# Side-chain swaps in a nanobody against a Rhodopseudomonas PAS domain

The target is a PAS domain-containing protein from Rhodopseudomonas.

Target sequence: MFANPSSVEVVRHVPHRWLISQWARGGRIPDPAMVPFAFEPASLDMSRSIVTRVVGLAEPRRYQILHYGSLLSAATGLEPRGLHLDEFLSPAARDHMLAQYELCRRSRKPVYSISSVSDAHDVPVDYEKLLLPFTNAGGEVHCIFTTSLLISTEGRFERDGIFANGDFPAPRSAVVYTINVARQNLVPSSVAV

Starting nanobody, numbered sequentially along the chain: DVQLQESGGGSVQAGGSLTLSCTASGLTSRPDVMGWYRQAPGKERELIATIARSGGTLYKDSVQGRFIITRDNTGDNTKSTVTLQMNRLKPEDTAVYYCNTNIFGTGEQTWGQGTRVTVSS

Predicted complex (target, then binder):
Amino acid sequence: MFANPSSVEVVRHVPHRWLISQWARGGRIPDPAMVPFAFEPASLDMSRSIVTRVVGLAEPRRYQILHYGSLLSAATGLEPRGLHLDEFLSPAARDHMLAQYELCRRSRKPVYSISSVSDAHDVPVDYEKLLLPFTNAGGEVHCIFTTSLLISTEGRFERDGIFANGDFPAPRSAVVYTINVARQNLVPSSVAV
Amino acid sequence: DVQLQESGGGSVQAGGSLTLSCTASGLTSRPDVMGWYRQAPGKERELIATIARSGGTLYKDSVQGRFIITRDNTGDNTKSTVTLQMNRLKPEDTAVYYCNTNIFGTGEQTWGQGTRVTVSS
Repeated sequence: MFANPSSVEVVRHVPHRWLISQWARGGRIPDPAMVPFAFEPASLDMSRSIVTRVVGLAEPRRYQILHYGSLLSAATGLEPRGLHLDEFLSPAARDHMLAQYELCRRSRKPVYSISSVSDAHDVPVDYEKLLLPFTNAGGEVHCIFTTSLLISTEGRFERDGIFANGDFPAPRSAVVYTINVARQNLVPSSVAV
Repeated sequence: DVQLQESGGGSVQAGGSLTLSCTASGLTSRPDVMGWYRQAPGKERELIATIARSGGTLYKDSVQGRFIITRDNTGDNTKSTVTLQMNRLKPEDTAVYYCNTNIFGTGEQTWGQGTRVTVSS
């Protein structure tokens, strides 16, 4: 996966910048079910979000879906909770998605991307995606929070069947960034974890 | 219908202790996370402590070491109980305390009606 190191300023959607800032303050999460509690409730839209658990020790890792947002289910027609990411995506879309997850896990940094795809009706759709890695007590990334926003439909994610068979097509183009965030510049009052 | 019943609020002098309890009933399964929030007059509601079904806990920094959240993982799946033991209370802990449950798969939350805690100097 080829990625550009960058600052938070490349993130177009301001609420995603707020999520990055809050992630930087939270540090560790002892249980993946607690990921939503790392964020201010008003900042978080779980309907557009995915939470995965990192599974196994083999390279590349597998990512089991613990949460799949209701807007994503509406758009894809799928309820993939309990499945791994590699179990329901087409090979090309899977490889692109897993490369971002692997980059996020290995770098321990937020990963931000802007992608262009065709929908089920050959309409160009741009979307942004933010991946936030969470560590356990041992400092290992054990879950990844992902949130997405459709850009070319002006942020509307409610169109049922935009992505036929619940499969995101492989992107025609994508720009991928790792986001440099200095945690000491965002030092929280000692967060209880 | 899931219903939350908080208890244990009241008045106490600074340095004192209180124990809050919350029972969630009407559940089809145990909540993934239960927690306590508080809201002081004129302030926004803030998360102070959470506990996952697995036992993992998160605390707001200002209560770390003074407050202890625990969860009953025994008994009937249709009810869940969470307790907040509040020690070395300070006047700034004065607030209405709210219990919350979260079902991770759906993201649905349920809130209690709140219980008032007053800490006098």

All structures and outcomes here come from computed predictions, with no affinity measured.

## Glycine 105 to aspartate

The binder's Gly105, in CDR3, grazes the target's His67 and Arg81. Variant glycine 105 to aspartate is predicted to be affinity-lowering. It has no reliable pose, so the cause is unclear, but an acid near that arginine is apparently not enough. The starting design remains the running best.

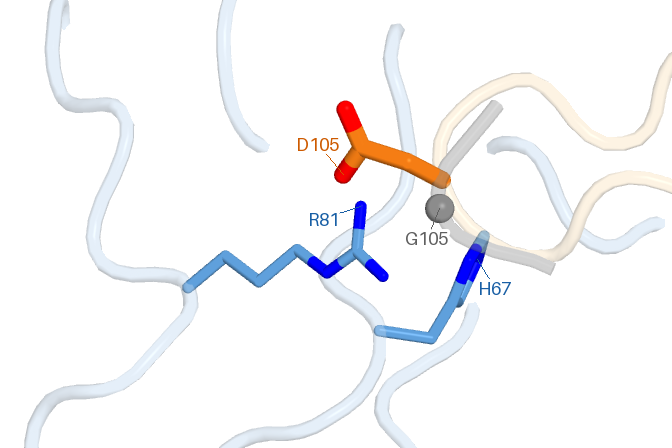
Glycine 105 to aspartate, overlaid on the earlier pose, with the old residue gray, the new one orange and the target's His67 and Arg81 blue. These views use one predicted model apiece and draw its polar contacts as dashes; only those that persist from model to model count as bonds in the text.

## Glycine 56 to alanine, leucine 58 to tyrosine

In the binder's CDR2, Gly56 brushes the target's Pro30 and Met34, while Leu58 rests against both. This variant's predicted binding underperforms the running best. Its placement is uncertain. Added bulk may crowd the patch, though neither swap can be singled out.

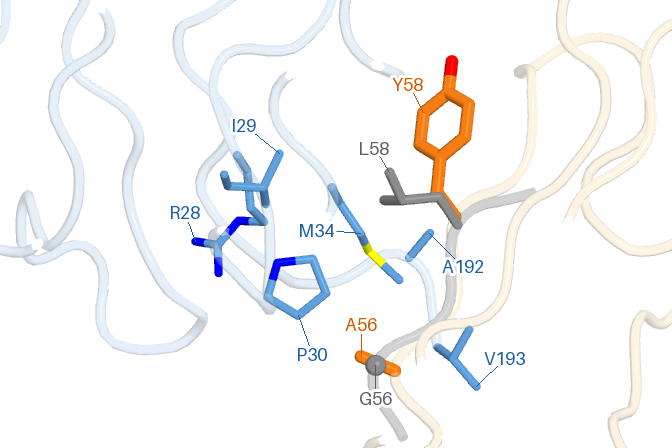
Glycine 56 to alanine and leucine 58 to tyrosine, near the target's Pro30 and Met34.

## Glycine 56 to aspartate, asparagine 102 to phenylalanine, glycine 105 to aspartate

The two binder glycines make the light contacts already described, and CDR3's Asn102 lies against the target's Phe37. This variant is predicted to bind more tightly than the running best, and all three swaps carry forward.

The binder's Phe102 now meets the target's Pro36 as well as Phe37, plausibly because an aromatic ring suits these nonpolar neighbors. Asp56 settles on the target's Pro30 despite the like charge of nearby Asp31, and Asp105 skims the target's Leu66, His67 and Arg81. Since Asp105 alone was unfavorable, the gain probably comes from the other swaps or the combination.

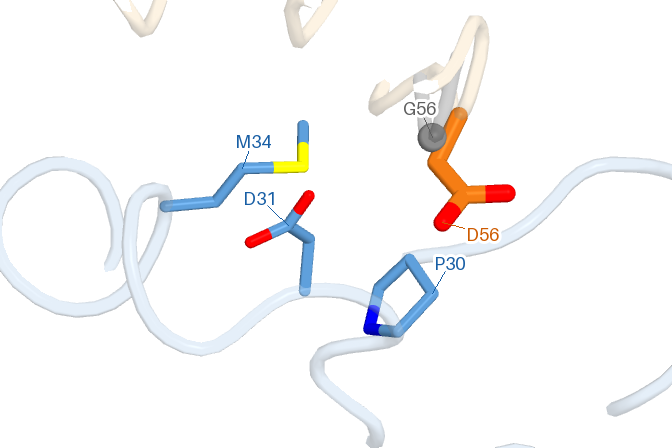
Glycine 56 to aspartate, with the target's Pro30, Asp31 and Met34.

## Aspartate 56 to valine

The binder's Asp56 sits on the target's Pro30, close to Asp31. When introduced into this binder, aspartate 56 to valine sharply impairs predicted binding. No dependable pose emerges, although the swap removes a possible repulsion. Aspartate may support a loop shape that branched valine disfavors.

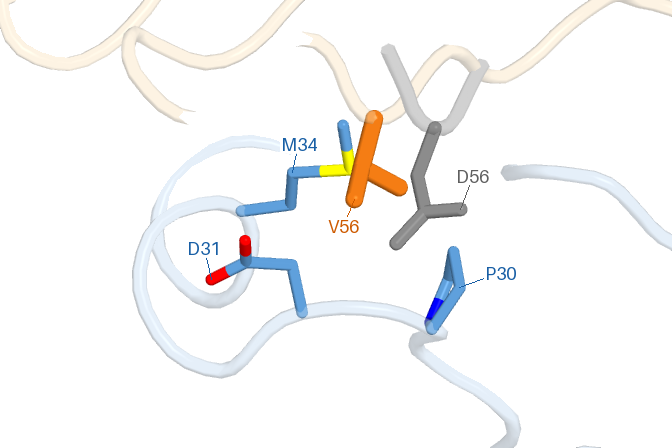
Aspartate 56 to valine, beside the target's Pro30, Asp31 and Met34.

## Valine 33 to isoleucine, serine 54 to lysine, threonine 57 to tyrosine

The binder's Val33, in CDR1, nestles against the target's Ala33, Met34 and Phe37. In CDR2, Ser54 hydrogen-bonds to the target's Asp31, and Thr57 grazes Pro30, Met34 and Val191. The modelled variant is affinity-lowering and has no settled pose. All three side chains grow, so crowding is possible, as is loss of the serine's hydrogen bond.

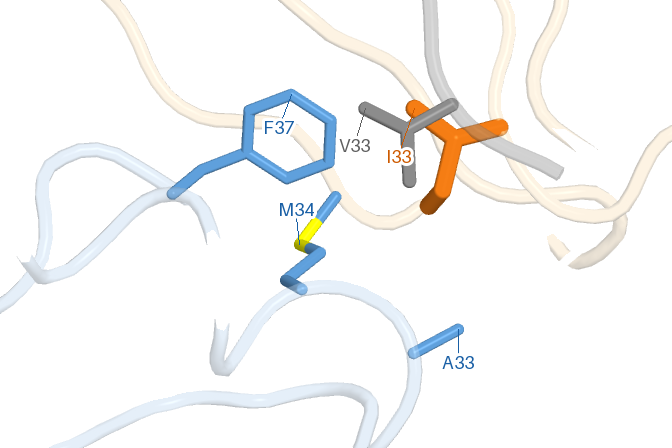
Valine 33 to isoleucine, with the target's Ala33, Met34 and Phe37.

## Aspartate 56 to phenylalanine

The binder's Asp56 still contacts the target's Pro30. The phenylalanine variant's computed binding falls far below the running best, with no trustworthy pose. Aromatic rings often stack well on proline, but this second hydrophobic failure suggests that the position needs something other than more nonpolar surface.

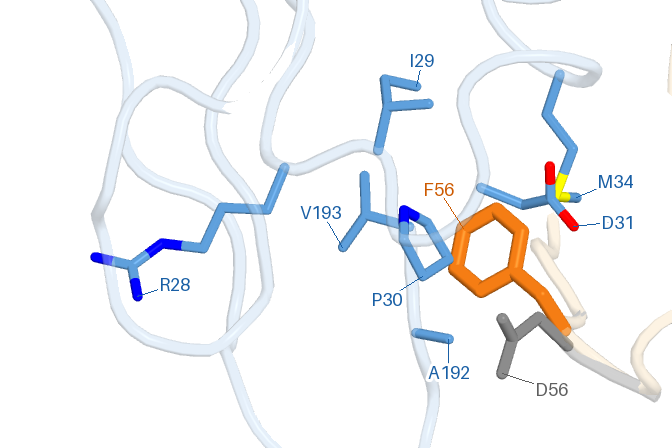
Aspartate 56 to phenylalanine, overlaid on the earlier pose near the target's Pro30, Asp31 and Met34.

## Aspartate 56 to valine, leucine 58 to lysine

Alongside Asp56 on the target's Pro30, the binder's Leu58 now only brushes the target's Ile29 and Met34. This variant is expected to bind much less tightly than the running best and cannot be placed reliably. Valine alone was already costly, so we learn only that lysine does not rescue it.

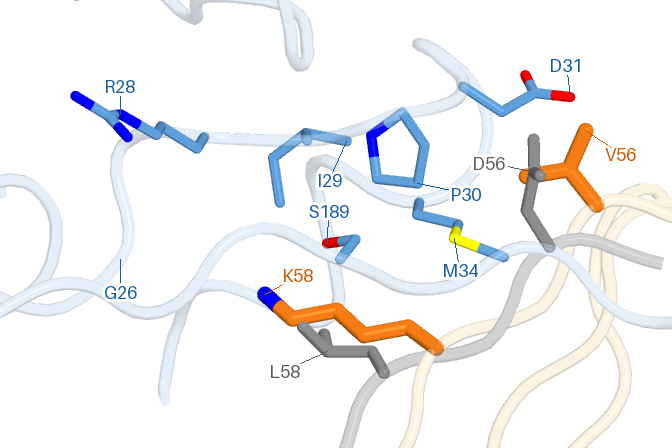
Aspartate 56 to valine and leucine 58 to lysine, near the target's Ile29, Pro30, Asp31 and Met34.

## Serine 54 to asparagine, leucine 58 to alanine, phenylalanine 102 to tyrosine

The binder's Ser54 bonds to the target's Asp31, Leu58 skims Ile29 and Met34, and Phe102 presses on Pro36 and Phe37. Together, these swaps severely impair predicted binding and leave the pose unresolved. Altering a hydrogen-bond partner, trimming a hydrophobic side chain and adding a hydroxyl could each contribute.

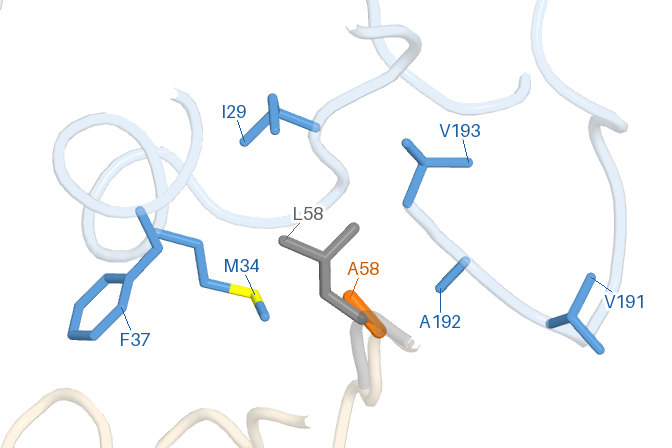
Leucine 58 to alanine, overlaid on the earlier pose near the target's Ile29, Met34 and Phe37.

## Leucine 58 to valine, aspartate 105 to glutamate

Both binder residues touch lightly: Leu58 at the target's Ile29 and Met34, and Asp105 at Leu66, His67 and Arg81. The variant is predicted to be strongly affinity-lowering. No firm pose explains why. Both swaps preserve chemical character, so side-chain length or shape may matter at one or both sites.

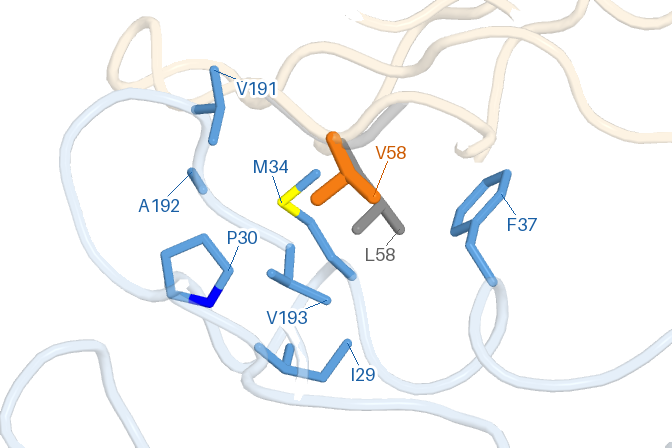
Leucine 58 to valine, overlaid on the earlier pose near the target's Ile29, Pro30 and Met34.

## Aspartate 32 to phenylalanine, aspartate 56 to methionine

The binder's Asp32, in CDR1, just reaches the target's Ala33, while Asp56 lies on Pro30. This variant's modelled binding underperforms the running best, and its position is uncertain. The result fits the earlier hydrophobic swaps at position 56, though Phe32 could also be responsible.

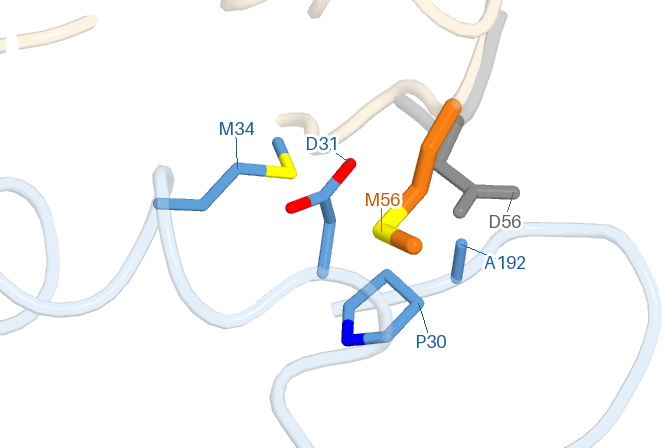
Aspartate 56 to methionine, overlaid on the earlier pose near the target's Pro30, Asp31 and Met34.

## Asparagine 100 to aspartate

The binder's Asn100, in CDR3, makes a glancing contact with the target's Phe37. The aspartate variant is predicted to bind far less tightly than the running best, and no convincing pose appears. Size hardly changes, which points to the charge: a carboxylate may be costly to shield from water beside a nonpolar ring.

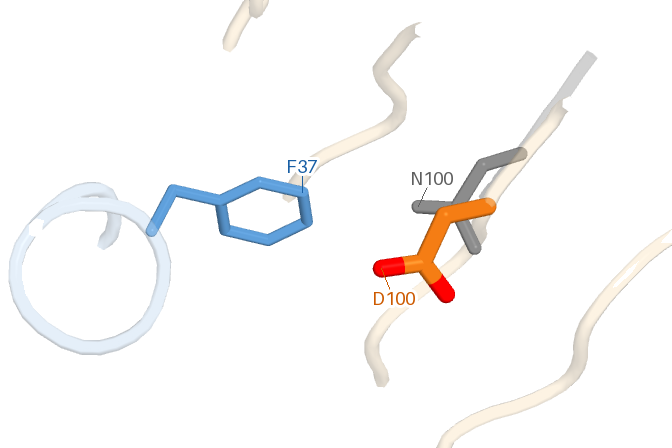
Asparagine 100 to aspartate, beside the target's Phe37.

## Serine 29 to asparagine, glutamine 109 to arginine

Neither the binder's Ser29, in CDR1, nor Gln109, in CDR3, touches the target consistently. Introduced together, these swaps greatly improve predicted binding, and the variant becomes the running best.

The binder's Arg109 lies against the target's Phe37 and forms a salt bridge with Glu40, while Asn29 still makes no lasting contact. Arginine is the likelier contributor, since its long, positive side chain suits both a ring and an acid, but it is not tested alone.

Elsewhere, the binder's framework Tyr37 gains packing and a hydrogen bond with the target's Glu40. The binder's Ala52 loses contact with the target's Met34, and Phe104 gives up Pro36 and a backbone hydrogen bond to His67.

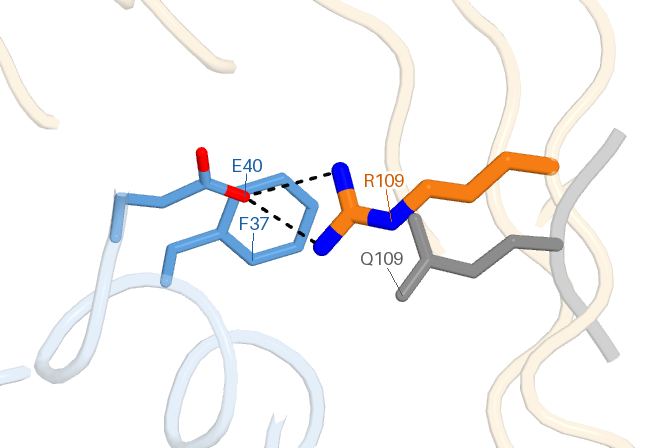
Glutamine 109 to arginine, with the target's Phe37 and Glu40.

## Arginine 30 to asparagine, aspartate 56 to arginine, arginine 109 to glutamate

The binder's Arg30, in CDR1, has no regular partner. Asp56 rests on the target's Pro30, and Arg109 engages Phe37 and Glu40. This variant is computed to be strongly affinity-lowering, with no reliable pose. Replacing a salt bridge with two facing acids is a plausible cause, although losing Asp56 may hurt too.

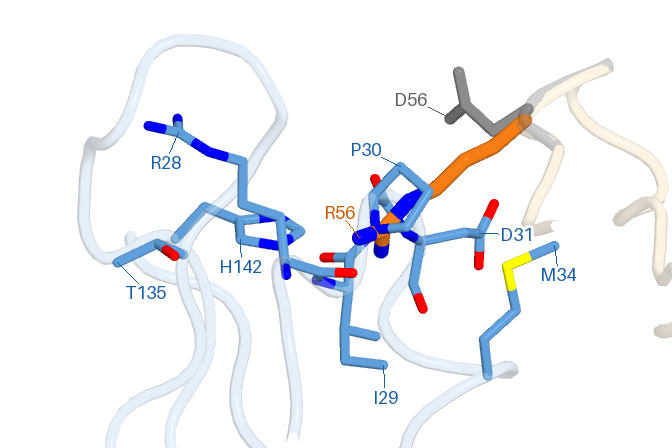
Aspartate 56 to arginine, overlaid on the earlier pose near the target's Pro30, Asp31 and Met34.

## Valine 33 to alanine

The binder's Val33 now contacts the target's Ala33 and Phe37. The alanine variant's predicted binding outperforms the running best, so the swap is kept.

Alanine retains both contacts. The binder's Ala52 regains the target's Met34, and its Tyr37 trades Glu40 for the target's Phe37 and Pro41, while Phe104 loses side-chain packing against His67. A smaller residue may let the surfaces settle more snugly, consistent with the setback in the variant carrying isoleucine here.

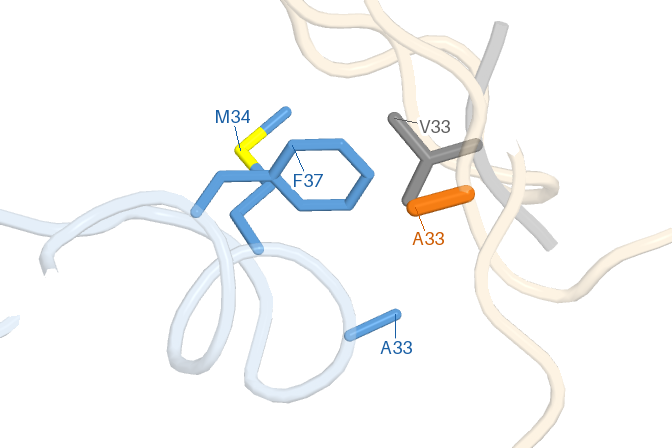
Valine 33 to alanine, with the target's Ala33, Met34 and Phe37.

## Phenylalanine 102 to tyrosine, phenylalanine 104 to leucine

In the binder's CDR3, Phe102 covers the target's Ala33, Pro36, Phe37 and Met46. Phe104 meets the target's Pro32, Ala33, Val51 and Leu66, with a backbone hydrogen bond to His67. This variant is predicted to bind much less tightly than the running best.

Tyr102 loses the target's Met46. Leu104 keeps the hydrogen bond and leans on the target's His67, but no longer reaches Pro32 or Ala33. The binder's Thr50 gains the target's Met34, while Asn100 loses Phe37. Poorer filling of the hydrophobic surface probably explains the drop, though the swaps cannot be separated.

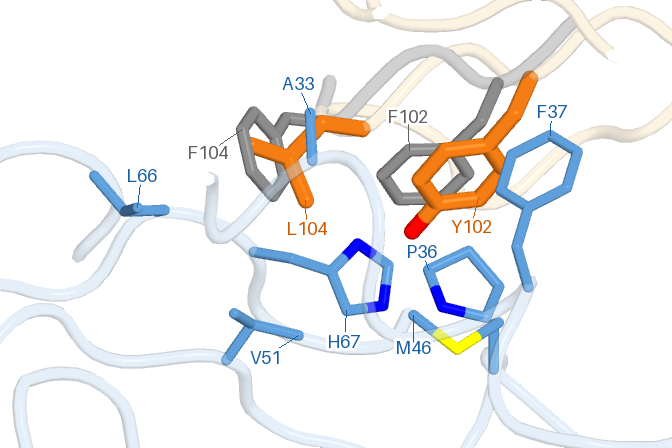
Phenylalanine 102 to tyrosine and phenylalanine 104 to leucine, among the target's Ala33, Pro36, Phe37, Met46, Val51, Leu66 and His67.

## What this target wants from a binder

The best design overall carries Asn29, Ala33, Asp56, Phe102, Asp105 and Arg109. Its modelled interface is confident, and its predicted binding far exceeds that of the starting design.

Final sequence: DVQLQESGGGSVQAGGSLTLSCTASGLTNRPDAMGWYRQAPGKERELIATIARSGDTLYKDSVQGRFIITRDNTGDNTKSTVTLQMNRLKPEDTAVYYCNTFIFDTGERTWGQGTRVTVSS

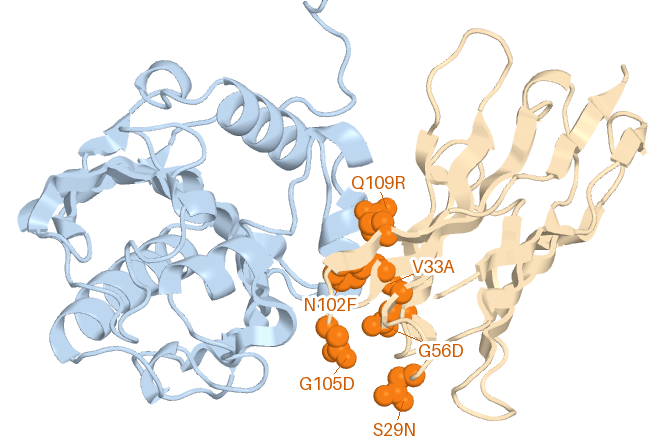
The final complex, with the target pale blue, the binder pale orange and side chains that differ from the start as orange spheres.

The predictions favor close packing around the target's helical Phe37, which meets the binder's Ala33, Tyr37, Leu47, Thr50, Asn100, Phe102 and Arg109. Binder position 33 does best small, position 100 neutral, and positions 102 and 104 as phenylalanines, the latter reaching the target's strand residues Val51 and Leu66.

Around this core, the favored binder keeps Ser54 bonded to the target's Asp31, Asp56 on Pro30, and Leu58 on Pro30 and Met34. Its Asp105 ends up in a salt bridge with the target's Arg81, despite being unfavorable alone. Arg109 finishes on the target's Phe37, hydrogen-bonded to the Pro36 backbone, so its value may extend beyond the earlier bridge to Glu40.

The clearest things to avoid, according to the predictions, are valine or phenylalanine at binder position 56 and aspartate at 100. Replacing Ser54, Leu58, Arg109 or either CDR3 phenylalanine also looks unfavorable, though that evidence comes only from combined swaps.